A nanobody against a plasmid stabilization protein

An isoleucine sits on a helix of our target, with a branched, oily side chain that can form no hydrogen bonds. It belongs to a plasmid stabilization system protein from the Patescibacteria group, and we will follow a nanobody designed against it as a script tries mutations. Every structure here is predicted, and each mutation's effect is inferred from how the modelled interface ranks, with nothing measured.

Here is the target: MQHFLSKQFEKSFSKLSRGVKSKAIGQLTIFVVDHMDVRLNNHSLAGKWSNYRSINITGNIRAIYIEVNENTARFVDIGSHPKLYG

Here is the starting nanobody: QVQLQQSGGGLVQAGGSLRLSCAASGRTFRYLNMGWFRQAPGKEREFVGGIRATDGSTTYADSVRGRFTISRDDAKATVYLQMNSLKPEDTAVYYCATTLPGLRISRESNVAIWGQGTQVTVSS

Predicted starting complex, target first:
């Protein structure tokens, strides 16, 4: 799966702790290889985030993306559950 | 988890050369943008150069352009920093670094994983 990261995602990522950033590398690399890998807990979202999908970064940190087409994802934000869904 | 293991470094006379190595653990190396930073005593850490995973393109700080070369070996999961025409001002601890695919390695705030650091000392 090809992907690109929005400016908002980059801004949010820069504020994360070093440990969370390290886990994000692992999870995004899994996503590039196989975006439906069970370790990602990839699932569709509703409400505010209708048409978007989520993958897990840590127990409470998620990365939110939308499929631009069958093979391309745009990541739009990353953060804790309350920050993203609250 | 990706871990970065550095090797190389040491003491060299001005005008000499050194090559630093940074080996990445795991099977994800080919997806990682890689870079090098350095920190001289009493100074803030600064970007030295980086190499993009997607196309192998390189970027260098002005202070090292033309003297330092970054390359990668996907088979060995290793990135190299070839340092030529070394100056006493190049004396620092050198760190390899990586960030998410798609983020600029040149921004320290984007760095997610650091190597342990390697001392380079250039005597006059």

Numbering runs sequentially along each chain, without an antibody scheme. At the outset, the binder's CDR3 loop lies across the target's Leu5, Phe13, Ile25 and their neighbours, while CDR1 meets target Thr29, Val32 and Val33. Each candidate is built from, and compared with, the best design so far, which we call the parent sequence.

We begin in CDR1 with T28V/Y31N. The binder's Thr28 rests on target Thr29, and its Tyr31 covers target Thr29, Val32 and Val33. This candidate ranks better, and both mutations are carried forward. Yet Val28 only grazes Thr29, and Asn31 makes no lasting contact. The contacts do not explain the gain, and this comparison cannot separate the two mutations.

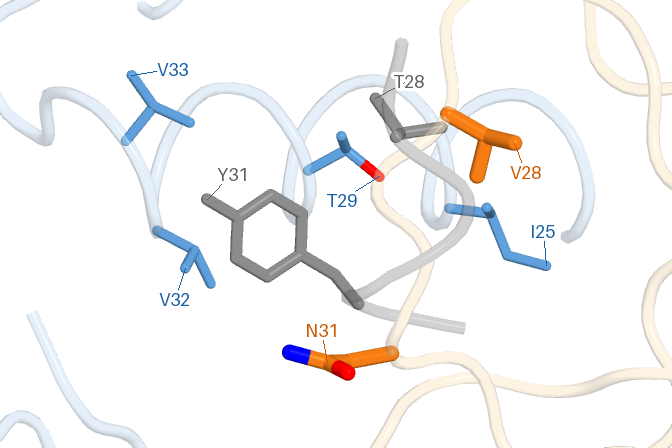
T28V/Y31N near target Ile25, Thr29, Val32 and Val33, with old side chains gray, new ones orange and target residues blue. These views use one predicted model apiece and draw its polar contacts as dashes; the discussion ignores those that don't recur across predictions.

In CDR2, T54R replaces a threonine that has no consistent contact with the target. The ranking hardly moves, so we keep the parent sequence. Arg54 does form a hydrogen bond to the backbone of target His3, but perhaps that only repays the cost of pinning down a flexible side chain.

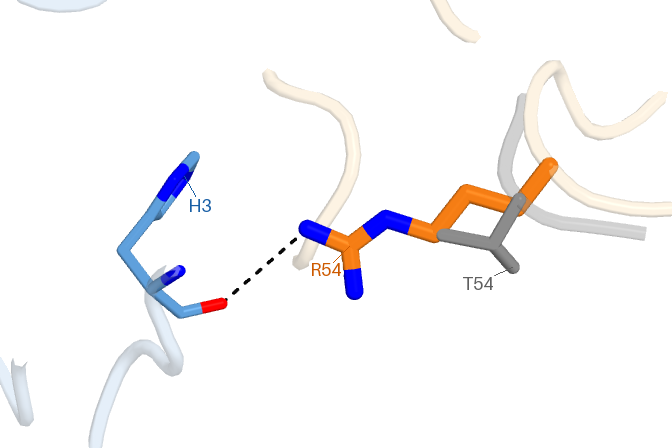
T54R beside the target's His3.

Now take T98Y/N110Y, in CDR3. The binder's Thr98 brushes target Ile25, while its Asn110 lies against target Glu10 and hydrogen bonds to it. The pair ranks worse and is dropped. Tyr98 still only brushes Ile25, and Tyr110 keeps both interactions with Glu10 while adding target Ser14. One or both rings may be too bulky for the loop.

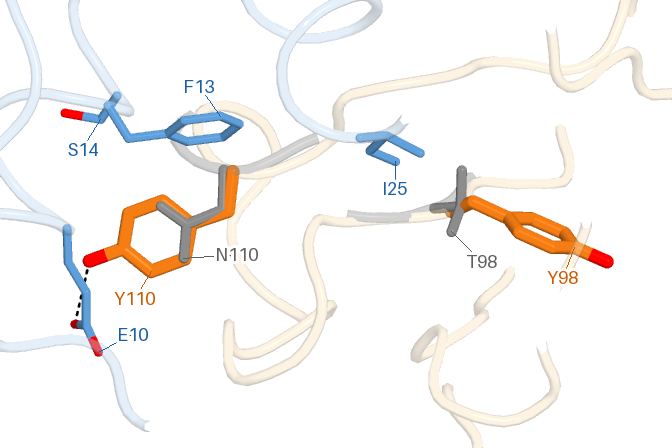
T98Y/N110Y with target Glu10, Phe13, Ser14 and Ile25.

T99L changes a CDR3 threonine in light contact with the target's Phe13 and Ile25. It ranks far worse, and the nanobody can no longer be placed on the target with confidence. Since Thr99 touches so little, its role may be to support the shape of the loop.

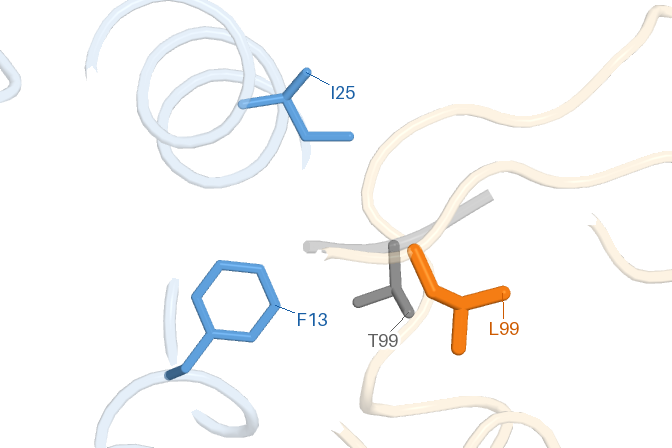
T99L near target Phe13 and Ile25.

Further along CDR3, G102A adds a methyl group to a glycine that just reaches target Leu5. The result ranks worse, so glycine stays. Ala102 presses on target His3 and Leu5, binder Pro101 gains contact with target Leu28, and framework Gln1 gains a hydrogen bond to target Ser22. However, binder Asn110 loses its hold on Glu10. Glycine may permit a backbone conformation that alanine disturbs.

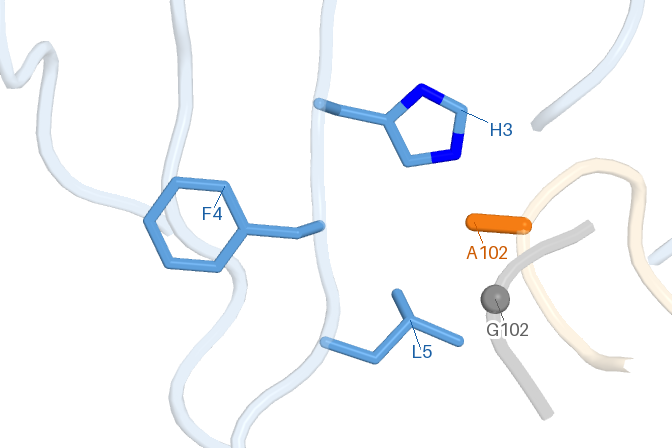
G102A alongside target His3, Phe4 and Leu5.

What about N110L? This exchanges the CDR3 asparagine bonded to target Glu10 for a nonpolar residue of similar size. It ranks better and joins the parent sequence. Leu110 has no hydrogen bond and only skims target Glu10, Phe13 and Ser14, while binder Pro101 now rests on target Leu28. The loop may settle more favorably, and an exposed hydrogen bond, competing with water, may have been worth little.

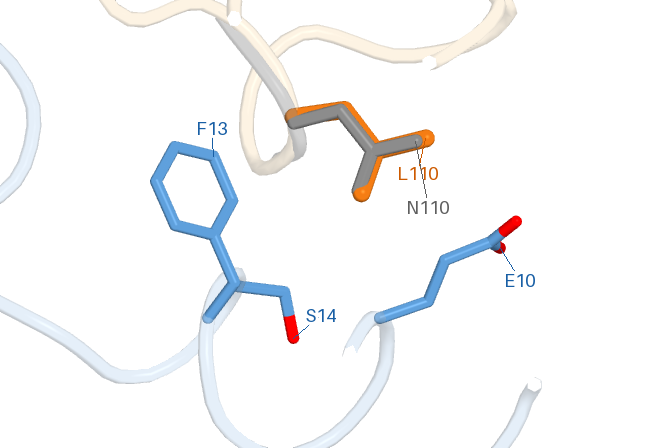
N110L with the target's Glu10, Phe13 and Ser14.

L103S puts a small polar residue in place of the CDR3 leucine lying against target Leu5, Glu10 and Phe13. This one ranks far worse. Ser103 retains only a faint contact with Leu5, which suggests that the leucine's hydrophobic bulk is needed to cover this patch.

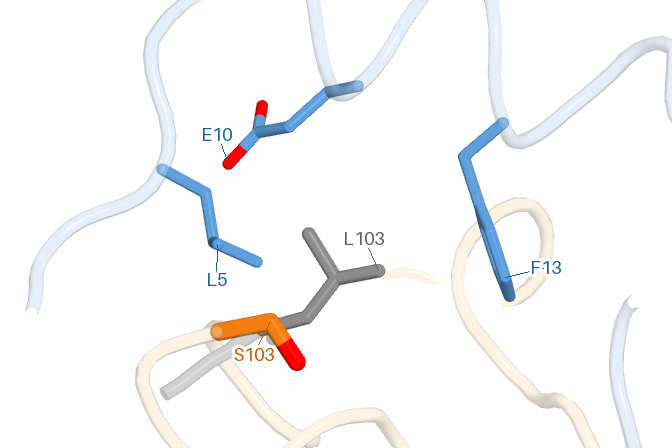
L103S facing target Leu5, Glu10 and Phe13.

Back in CDR1, N31Y restores the original tyrosine where the parent sequence's asparagine now just grazes target Val32. The candidate ranks better, and we keep it. Tyr31 again spreads over target Thr29, Val32 and Val33, whose methyl groups plausibly suit a broad ring. This hints that the earlier CDR1 gain came from T28V, although the background now also includes Leu110.

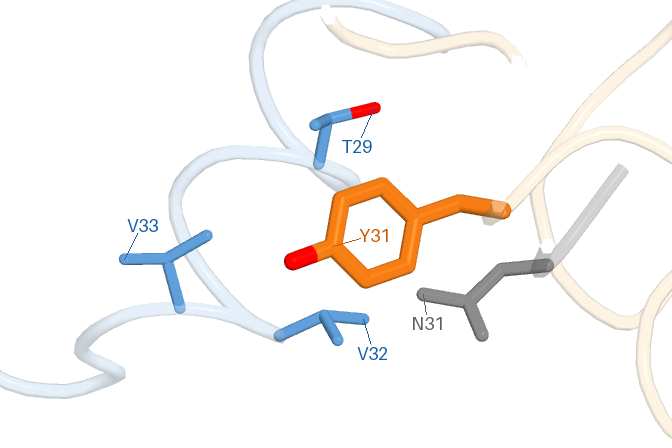
N31Y beside target Thr29, Val32 and Val33.

Y31G/L32G removes that ring along with the neighbouring CDR1 side chain, which lightly touches target Ile25. It ranks worse and is set aside. Neither glycine holds a contact. Binder Val28 picks up target Ile25 and binder Trp114 picks up target Arg18, but Gln1 loses a hydrogen bond to target Ser22. Losing the ring probably matters, and a floppier loop may contribute.

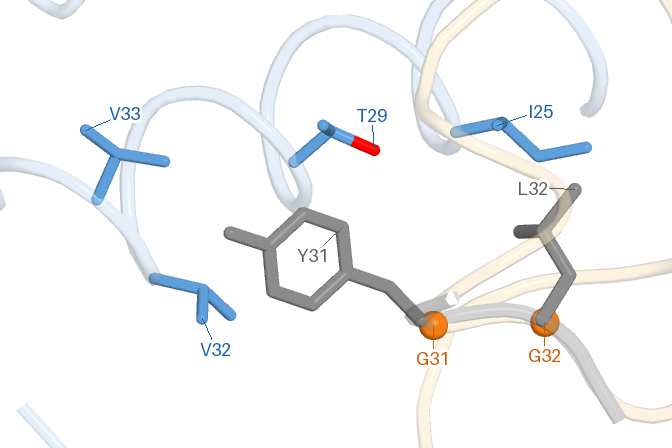
Y31G/L32G with target Ile25, Thr29, Val32 and Val33.

Consider L100Q. In CDR3, Leu100 sits in a pocket made of the target's Leu5, Phe9, Phe13, Ala24, Ile25 and Leu28. With glutamine, the design ranks far worse. Gln100 stays in the pocket but loses Leu5 and Phe9. The likely penalty is burying a polar amide among side chains that cannot hydrogen bond to it.

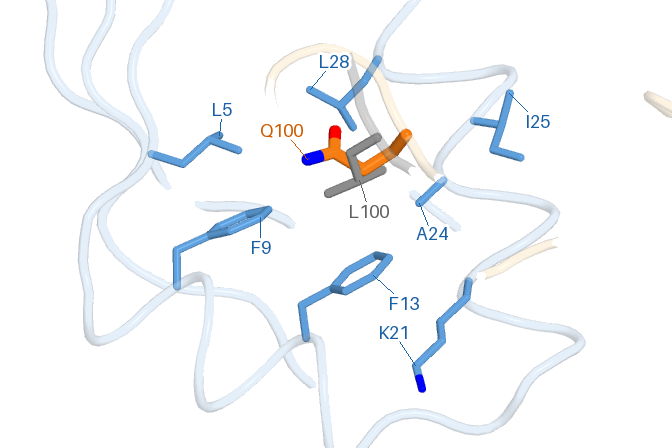
L100Q among target Leu5, Phe9, Phe13, Lys21, Ala24, Ile25 and Leu28.

T99I revisits the CDR3 threonine that skims target Phe13 and Ile25, this time preserving its branching next to the backbone. The candidate ranks far worse. Ile99 grazes only Ile25. Binder Arg104 gains a salt bridge to target Glu10, and Leu110 settles against target Glu10 and Ser14, but Leu100 loses target Phe9 and Pro101 loses target Leu28. With both leucine and isoleucine rejected, we can infer that the loop depends on threonine's small size or its hydroxyl.

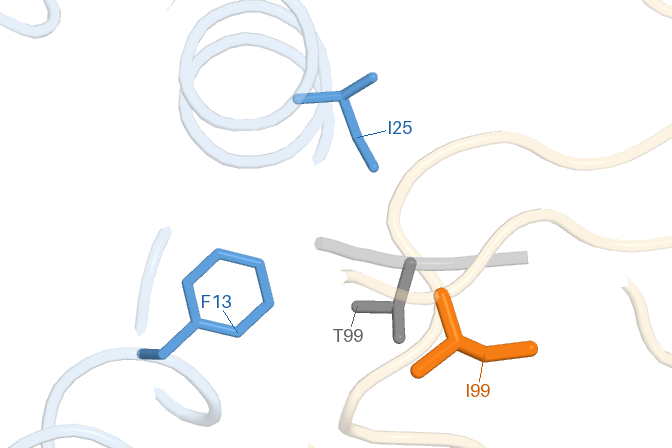
T99I next to the target's Phe13 and Ile25.

L32V shortens the CDR1 leucine at the edge of target Ile25. It ranks about the same, leaving the parent sequence unchanged. Val32 makes the same marginal contact, so either side chain seems adequate.

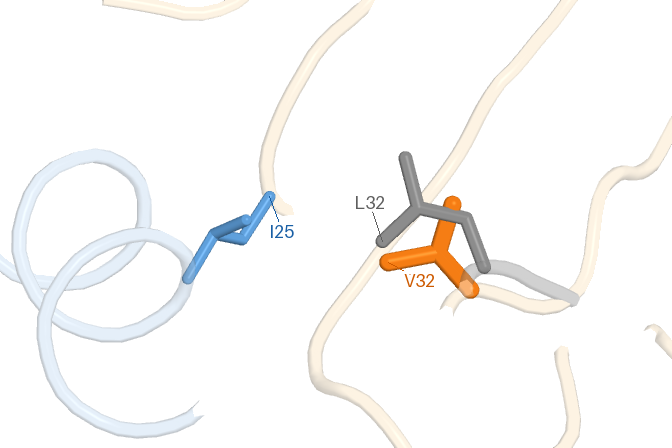
L32V near target Ile25.

L100I moves a branch on the CDR3 leucine that occupies the target's pocket around Phe13 and Ile25. This ranks better and is carried forward. Ile100 meets the same target residues: Leu5, Phe9, Phe13, Ala24, Ile25 and Leu28. The contacts alone therefore cannot explain the gain. Unlike glutamine, isoleucine keeps the pocket nonpolar, and its shape may fit more snugly than leucine's.

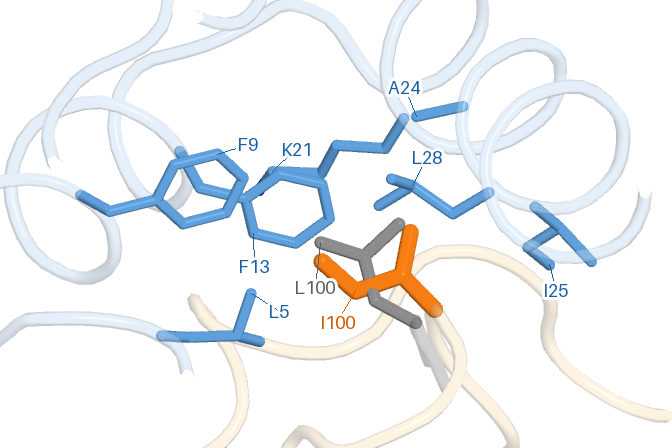
L100I surrounded by target Leu5, Phe9, Phe13, Lys21, Ala24, Ile25 and Leu28.

A112Y introduces an aromatic ring where a CDR3 alanine sits against target Lys21 and Ile25. The design ranks far worse, and no reliable arrangement of the complex emerges. There is probably room for a methyl group against this helix, but not for a tyrosine.

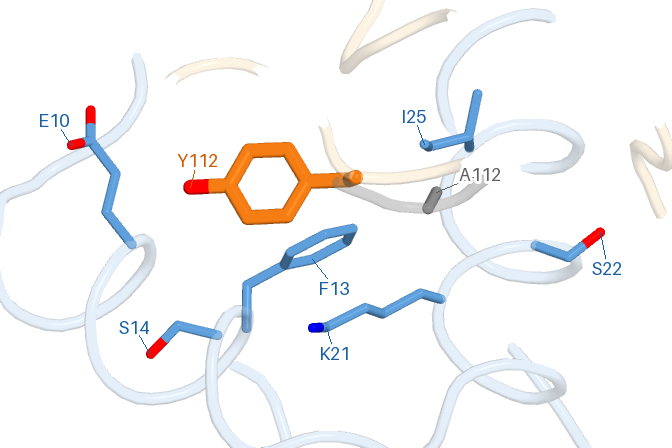
A112Y with target Glu10, Phe13, Ser14, Lys21, Ser22 and Ile25.

L32M/A112Y combines that same replacement, beside target Lys21 and Ile25, with a flexible methionine for the CDR1 leucine that brushes Ile25. Again the candidate ranks far worse, with no trustworthy placement. Tyr112 was enough to do this alone, and Met32 evidently does not rescue it.

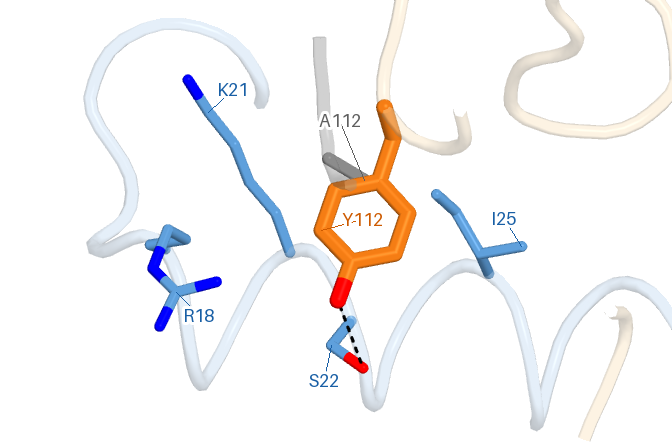
A112Y near target Arg18, Lys21, Ser22 and Ile25.

L103K/S109T changes two CDR3 residues: Leu103, which covers target Leu5, Glu10 and Phe13, and Ser109, whose backbone hydrogen bonds to target Lys21. Together they rank far worse, and the complex is too uncertain to read contacts from. Lysine might in principle pair with Glu10, but the L103S result points to the lost leucine as a likely cause. We cannot exclude a contribution from Thr109.

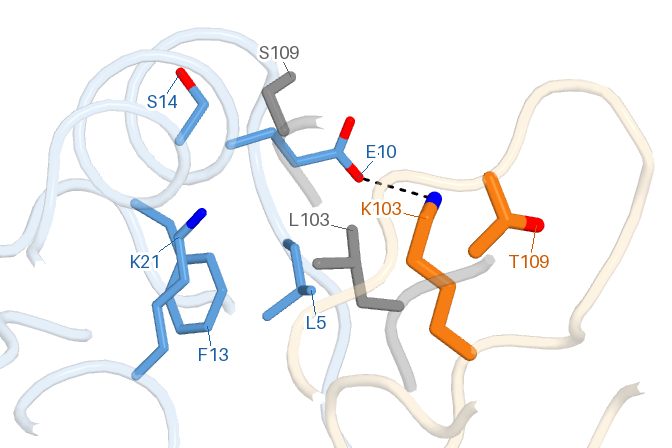
L103K/S109T with target Leu5, Glu10, Phe13, Ser14 and Lys21.

The best design overall thus carries T28V/L100I/N110L, with Tyr31 back as it began. It ranks far better than the starting nanobody, and its interface is predicted with confidence.

Here is its sequence: QVQLQQSGGGLVQAGGSLRLSCAASGRVFRYLNMGWFRQAPGKEREFVGGIRATDGSTTYADSVRGRFTISRDDAKATVYLQMNSLKPEDTAVYYCATTIPGLRISRESLVAIWGQGTQVTVSS

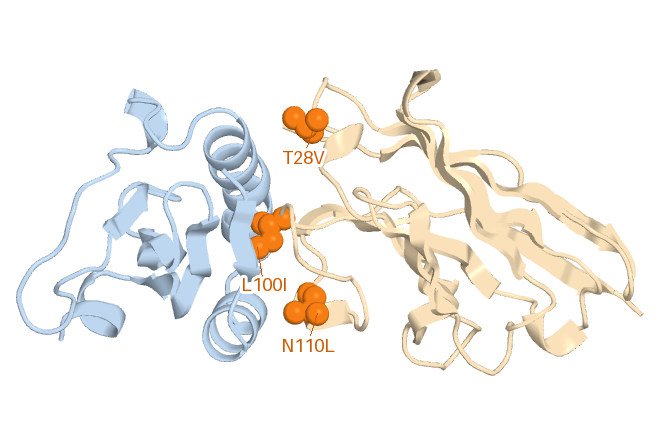
The whole final complex, with the target pale blue, the binder pale orange and side chains that differ from the start as orange spheres.

So what does this target want from a binder? The predictions favor a hydrophobic CDR3 surface. Its centre is an aliphatic residue at position 100, with isoleucine ahead of leucine, filling the pocket around target Phe13 and Ile25. Beside it, binder Leu103 covers target Leu5 and Phe13, and a small Ala112 and Ile113 lie against target Ile25. The backbones of binder Pro101 and Ser109 hydrogen bond to target His3 and Lys21, respectively. At binder position 110, leucine is preferred to a hydrogen bonding asparagine. In CDR1, the predictions favor Tyr31 over the target's Val32 and Val33, and more tentatively Val28 against its Thr29.

They disfavor polar residues at binder positions 100 and 103, and a large ring at 112. They also favor leaving Thr99 and Gly102 alone, since these residues touch little of the target but appear to shape the loop that carries the interface.